User: The target is the capsular polysaccharide assembling protein CapF C-terminal domain-containing protein, from bacteria.

Target sequence: MKLTKIKCTQQDQRGSITDIIEQLEFNGATMIYSKAGSIRGNHYHKQSIQHIYVLEGKMISRSKKIDEEMVEVVVGKGDLISHDHYEAHMFEAIEDTTFLVLSAGLRTGRDYEKDTYRLKVPIAQYN

Starting binder: QKILTEDEVHEAIQDAFNEVWELWKQGKIKTQAEAQKAMDKAEKEIYANVVVVPDSGSSYYYDY

A model of the two together, with the target as the first chain:
């Protein structure tokens, strides 16, 4: 898991501009709203790479690669998470959370589901 | 040769991948590279022994 705390890049009397991702190709964008207490994921992808930008709220992000320690972090507004190939990940909303998923690799929808592999065991059990 | 739908093939591959995770948990596979090699081999063997047919519909599932 790569975590980046994204900061506003320009601000003036009209408002602000925040560069989230630069010089990165992606072919899918998905907006997700998770109610407080909800859980998503517990899966990984072979081909797709994902960047998750938190627009509002707070959630627990857990990830696991086979020969690496399990990582658990709390993320909120302005945090960008990036997942690698074969990196199992999940999100648990602490409060109502809205986040944007930018995907590179396979197309969204059915092709994405064909590249989604669910773990039989929750990530948190891989200490 | 088995005849499987796209979803059935995916489930079979997913089950094989979960067996690789169990082998890692048991200490029989130790590195990410070994696990990926075992996963690729299992997937290749599944495709070699099945005829894949289309699923009968569409579904959306967001598992983020």
């Amino acid at each position: 898991m790569k975590l980046t705390k994204i900061k506003c890049t320009q601000q003036d009397q009209r408002g602000s501009i925040t560069d989230i991702i630069e010089q990165l190709e992606f072919n899918g964008a998905t907006m997700i709203y998770s109610k407080a207490g909800s859980i998503r994921g517990n899966h990984y992808h072979k081909q797709s790479i994902q960047h998750i930008y938190v627009l509002e709220g707070k959630m627990i992000s857990r990830s696991k690669k086979i020969d690496e320690e399990m990582v658990e972090v709390v993320v909120g507004k302005g945090d960008l998470i990036s997942h690698d190939h074969y990196e199992a990940h999940m999100f648990e909303a602490i409060e109502d959370t809205t986040f944007l998923v930018l995907s590179a690799g396979l197309r969204t929808g059915r092709d994405y589901e064909k590249d989604t592999y669910r773990l039989k065991v929750p990530i948190a059990q891989y200490n | 040769q088995k005849i499987l739908t796209e979803d059935e093939v995916h489930e079979a591959i997913q089950d094989a991948f979960n067996e690789v995770w169990e082998l890692w948990k048991q200490g029989k596979i130790k590195t990410q590279a070994e696990a990926q090699k075992a996963m690729d081999k299992a997937e290749k063997e599944i495709y070699a022994n099945v005829v894949v047919v289309p699923d009968s519909g569409s579904s959306y599932y967001y598992d983020y």

Reply: All structures and outcomes here are computed predictions, unconfirmed by experiment.

User: The first step is E6R+Y62F. The binder's E6 forms salt bridges with target R110 and K114, while Y62 grazes target E113. How well is this variant predicted to bind?

Reply: Probably far less well than the start, with no reliable pose. Charge reversal or the lost tyrosine hydroxyl could be responsible.

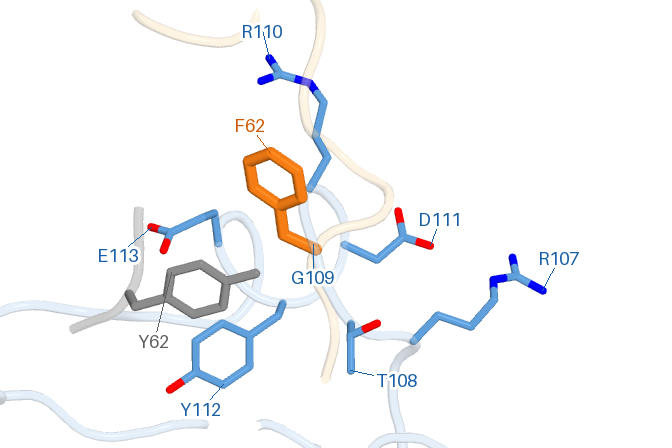
Y62F overlaid on the earlier pose near target R107 and E113, with the old side chain gray, the new orange and target residues blue. In every panel, a dashed line is a polar contact in that particular model; the text goes by what most predictions agree on, which may be fewer bonds.

User: In H10Y+D63I, H10 hydrogen-bonds to the target's K114 and T116 backbone, while D63 bonds to target G41, H43 and R118. Is the modelled association less stable?

Reply: Yes, much less in the prediction, which finds no convincing placement. Tyrosine may not fit histidine's site, and isoleucine cannot form a salt bridge.

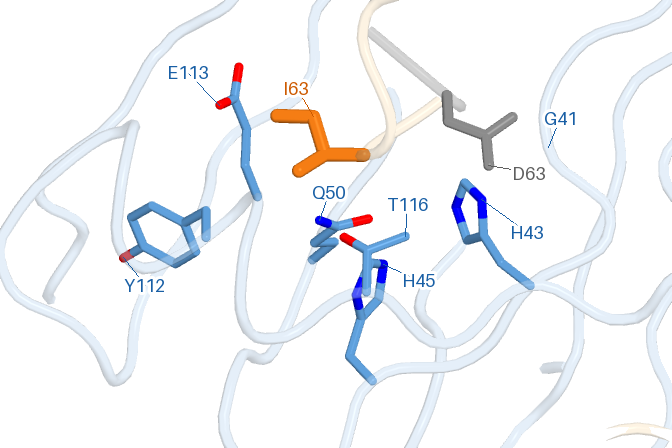
D63I near target G41 and H43.

User: Next is Q14W+W21R. Q14 contacts target Y117 and R118, and W21 nestles among target Y44, K64, I66 and L119. Is this worse than the best design so far?

Reply: Yes, it is predicted to be far worse, and its position is uncertain. Arginine plausibly suits that largely nonpolar patch poorly, though W14 could also crowd the interface.

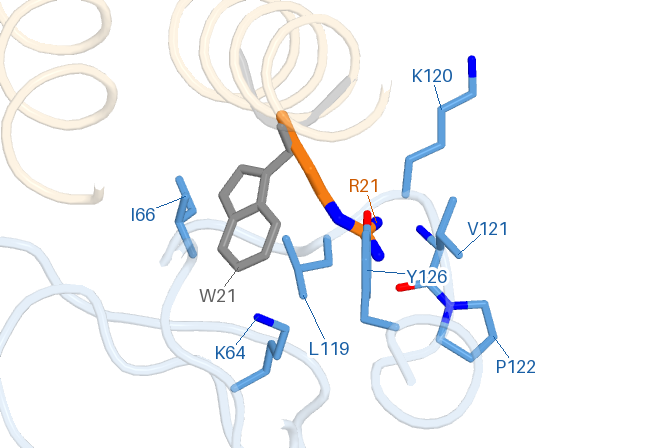
W21R overlaid on the earlier pose near target K64, I66 and L119.

User: With I13D+W24Y, I13 brushes target Y117, and W24 rests against target K64, I66 and Y126. Is this predicted to bind less well?

Reply: Yes, probably far less well, with no dependable pose. The smaller ring may cover less surface, and aspartate may weaken the binder's first helix.

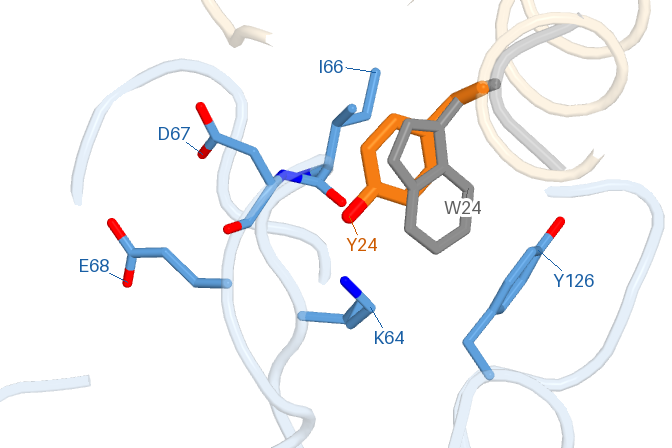
W24Y overlaid on the earlier pose near target K64, I66 and Y126.

User: E6R+F17H again changes the partner of target R110 and K114, along with F17, which lies against target Y44, K46 and Y117. How well is it expected to bind?

Reply: Probably about as well as before, so the start is kept. R6 sits near like charges, but H17 hydrogen-bonds to target Y44, and binder D7 pairs with target K114. These gains may compensate, and E6's salt bridges look dispensable here.

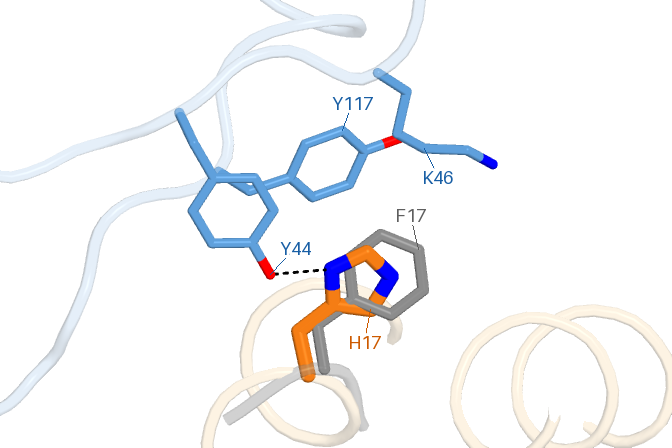
F17H among target Y44, K46 and Y117.

User: In L23Q+K25L, L23 has no steady contact and K25 skims target Y126. Does this destabilize the modelled association?

Reply: No, predicted stability is about the same, and neither edit is kept. Q23 stays uninvolved and L25 leans on target Y126, a gain perhaps offset by binder W21 losing its hydrogen bond to target Y44.

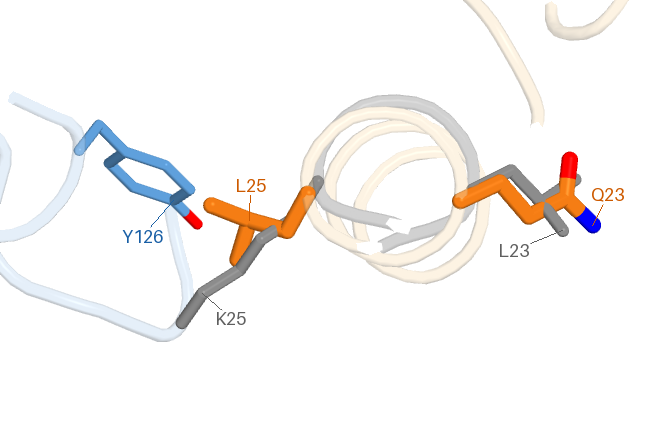
K25L and L23Q, with target Y126.

User: Q14I+Y64V changes Q14, beside target Y117 and R118, and the terminal Y64, which touches target T30, I32, Q50, V101 and Y112. Is it worse?

Reply: No, it is predicted to bind better and becomes the best design so far. I14 packs against target Y117. V64 meets target I32, R40 and F91, while its backbone hydrogen-bonds to target Q50, R107 and Y112. Binder E11 and Y61 also gain polar contacts. A smaller end residue may seat the tail better, though neither edit is isolated.

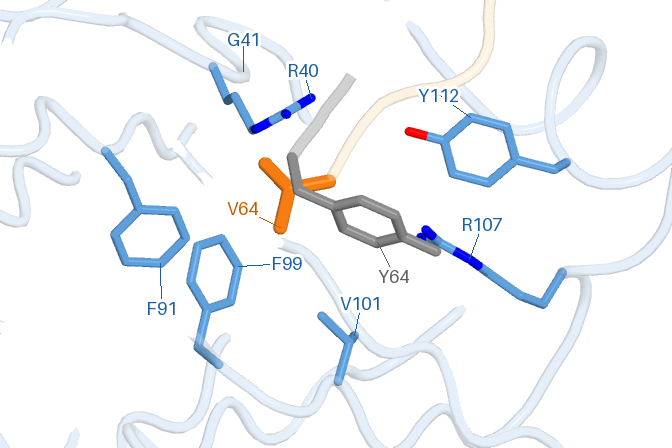
Y64V near target R40, F91, R107 and Y112.

User: On that design comes H10F+Y61L. H10 now hydrogen-bonds to the target's E113 and T116 backbone, and Y61 to target H43. Is it expected to bind less well?

Reply: Yes, far less well by prediction, without a trustworthy pose. Neither new side chain can hydrogen-bond, which may explain the drop.

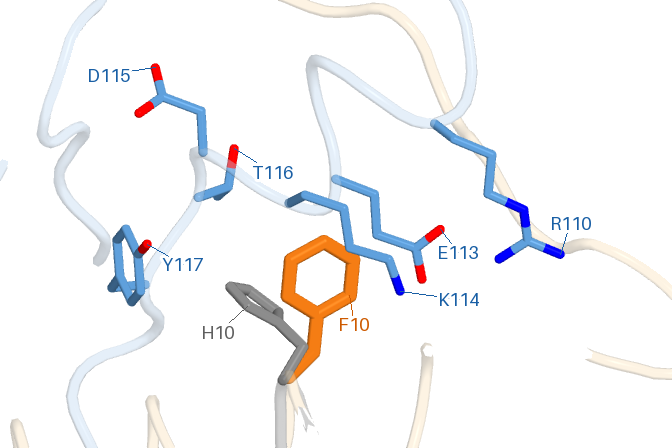
H10F overlaid on the earlier pose near target E113 and T116.

User: In T31V+E43M, T31 lightly touches target I66 and D67, and E43 forms a salt bridge with target K46. How does it fare?

Reply: It is predicted to bind far less well, and no clear pose emerges. Methionine forfeits the charge pair, while valine may disturb the start of the binder's second helix.

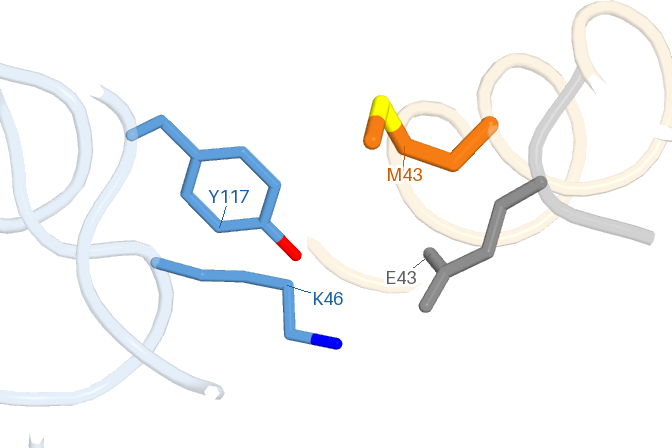
E43M near target K46 and Y117.

User: H10V+Q32V replaces the histidine bonded to the target's backbone and Q32, which hydrogen-bonds to target I66 and D67. Is the computed association less stable?

Reply: Yes, the prediction is much poorer, with no settled placement. Valine lacks the reach and polar groups of either residue, and tends to suit helices poorly.

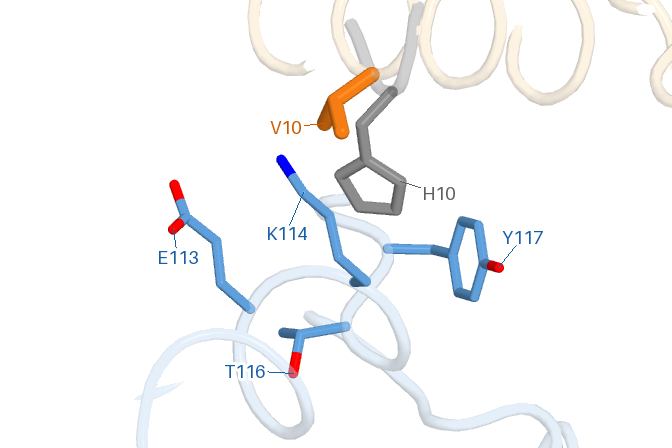
H10V overlaid on the earlier pose near target E113 and T116.

User: For F17I+Y60F, F17 contacts target Y44, K46 and Y117, and Y60 touches target E113. Is this variant worse?

Reply: Yes, far worse in the model. I17 loses target K46, while F60 adds target G109. Binder I14 and W21 also lose packing, so a branched residue at 17 may unsettle its neighbours.

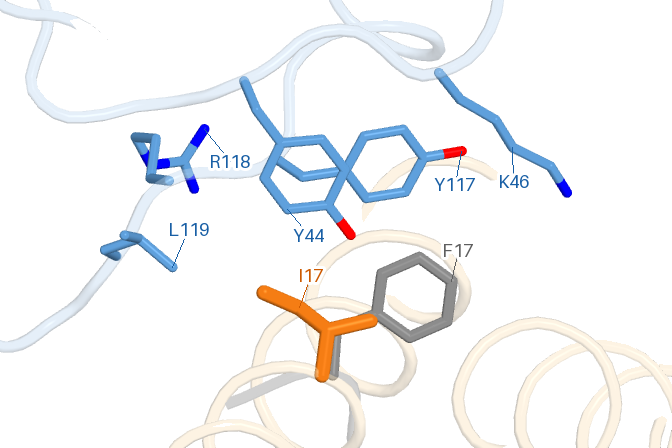
F17I near target Y44, K46 and Y117.

User: W24Y+D55S changes the tryptophan against target K64, I66 and Y126, and the aspartate paired with target R110. Is it predicted to bind less well?

Reply: Yes, it is expected to bind far less well. Y24 touches target I66 and D67 but loses K64 and Y126, and S55 has no lasting contact. Both variants with Y24 fare badly, suggesting that the larger ring matters.

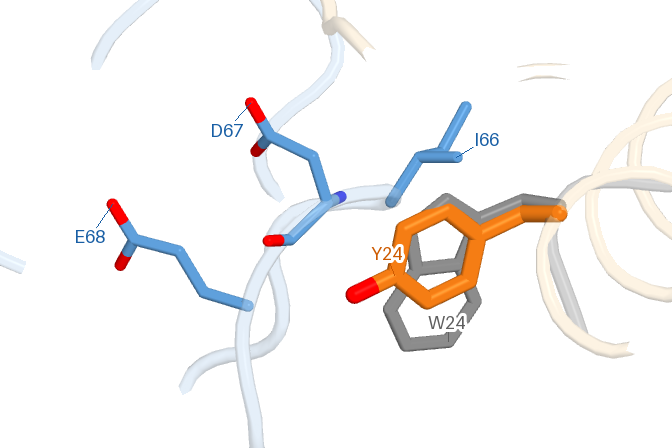
W24Y near target I66 and D67, with the old binder overlaid on the new pose.

User: In D7E+E43M, D7 pairs with target R110 close to target E113, and E43 pairs with target K46. How well is it predicted to bind?

Reply: Probably far less well, with no credible pose. D7E keeps its charge, so suspicion falls on the repeated loss of E43's salt bridge.

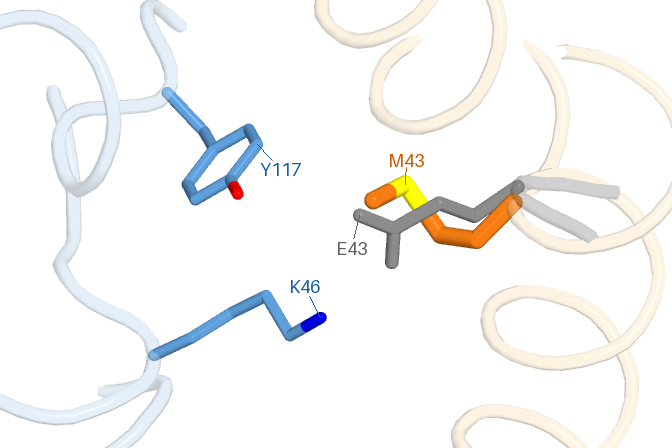
E43M overlaid on the earlier pose near target K46 and Y117.

User: Q32E+E43Y alters Q32, bonded to target I66 and D67, and again the partner of target K46. Is the modelled association destabilized?

Reply: Yes, greatly by prediction, and the pose is uncertain. Glutamate cannot donate glutamine's hydrogen bond and may repel target D67, while tyrosine cannot supply E43's charge.

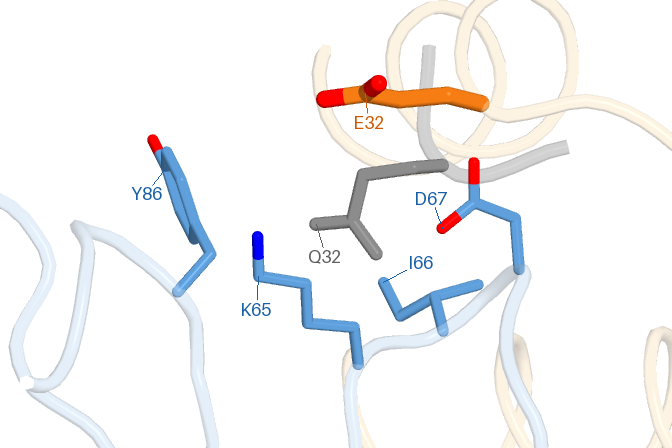
Q32E near target I66 and D67.

User: In N18F+Y61I, N18 hydrogen-bonds to the target's R118 and K120 backbone, while Y61 contacts target H43, E113, T116 and R118. Is it worse?

Reply: Yes, it is predicted to be far worse. F18 touches target L119 and Y126, and I61 makes only a backbone bond to target R118. Binder D7 and E11 lose salt bridges. Nonpolar contact seems a poor substitute for this polar network.

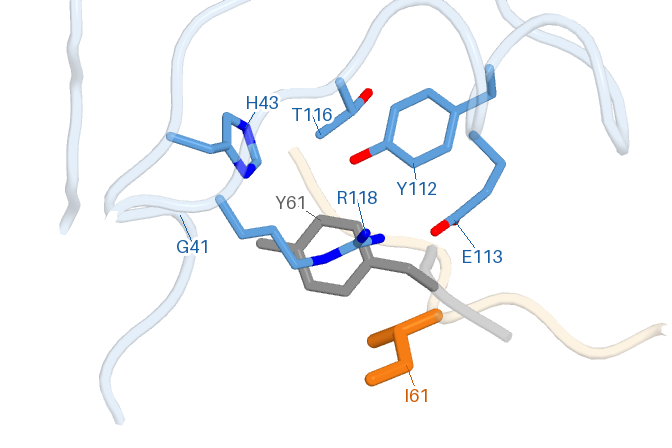
Y61I near target H43, E113, T116 and R118.

User: I13R+F17H changes two residues lying against target Y117, with F17 also touching target Y44 and K46. Is it expected to bind less well?

Reply: No, it is predicted to bind better and becomes the best design so far. R13 hydrogen-bonds to target Y117 and the K114 backbone, H17 bonds to target Y44, and binder D15 pairs with target K120. Polar partners seem to suit these tyrosines, though the credit cannot be divided.

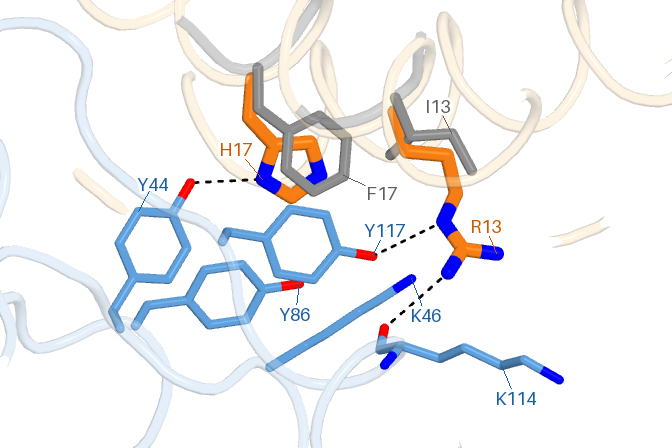
F17H and I13R near target Y44, K114 and Y117.

User: R13F+W21S replaces that arginine and the tryptophan among target Y44, K64, I66, L119 and Y126. How well is it predicted to bind?

Reply: Probably far less well, with no reliable placement. Phenylalanine cannot make arginine's hydrogen bonds, and serine would leave the tryptophan's site mostly empty.

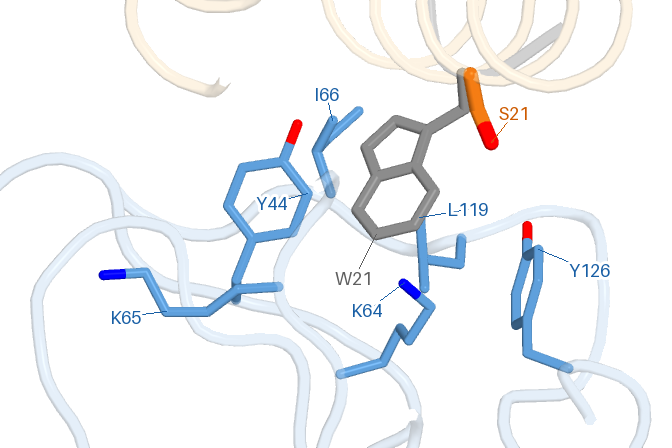
W21S overlaid on the earlier pose near target Y44, I66 and L119.

User: Which design is best overall, and what does this target want?

Reply: The best carries I13R+Q14I+F17H+Y64V and is predicted, with a confident interface, to bind far better than the start.

Final binder: QKILTEDEVHEARIDAHNEVWELWKQGKIKTQAEAQKAMDKAEKEIYANVVVVPDSGSSYYYDV

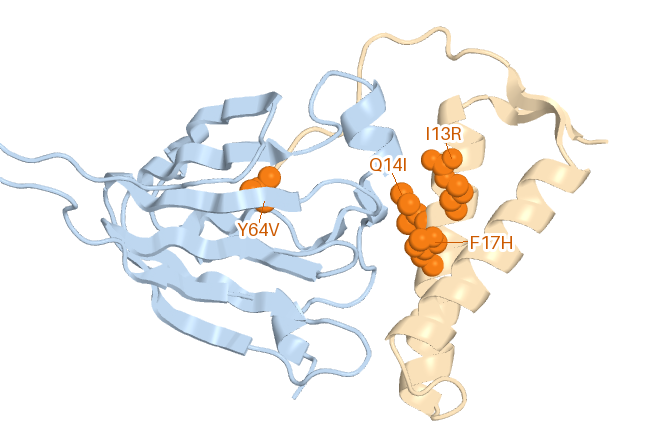
The final complex, with the target pale blue, the binder pale orange and changed side chains as orange spheres.

Because edits come in pairs, single-position preferences are inferences. The predictions favor large aromatics at binder W21 and W24, covering target K64, I66 and Y126. Around target Y44 and Y117, they favor hydrogen-bonding R13 and H17 beside nonpolar I14. Binder H10, N18 and Q32 supply polar groups to the target's backbone, and acidic E43 meets target K46. In the binder's tail, the predictions favor Y61 against target H43, acidic D55 by target R110, polar D63, and a compact nonpolar V64 near target I32 and F91.

They argue against replacing either tryptophan, removing E43's charge, swapping H10 for an aromatic or nonpolar residue, or trading Y61 for an aliphatic side chain.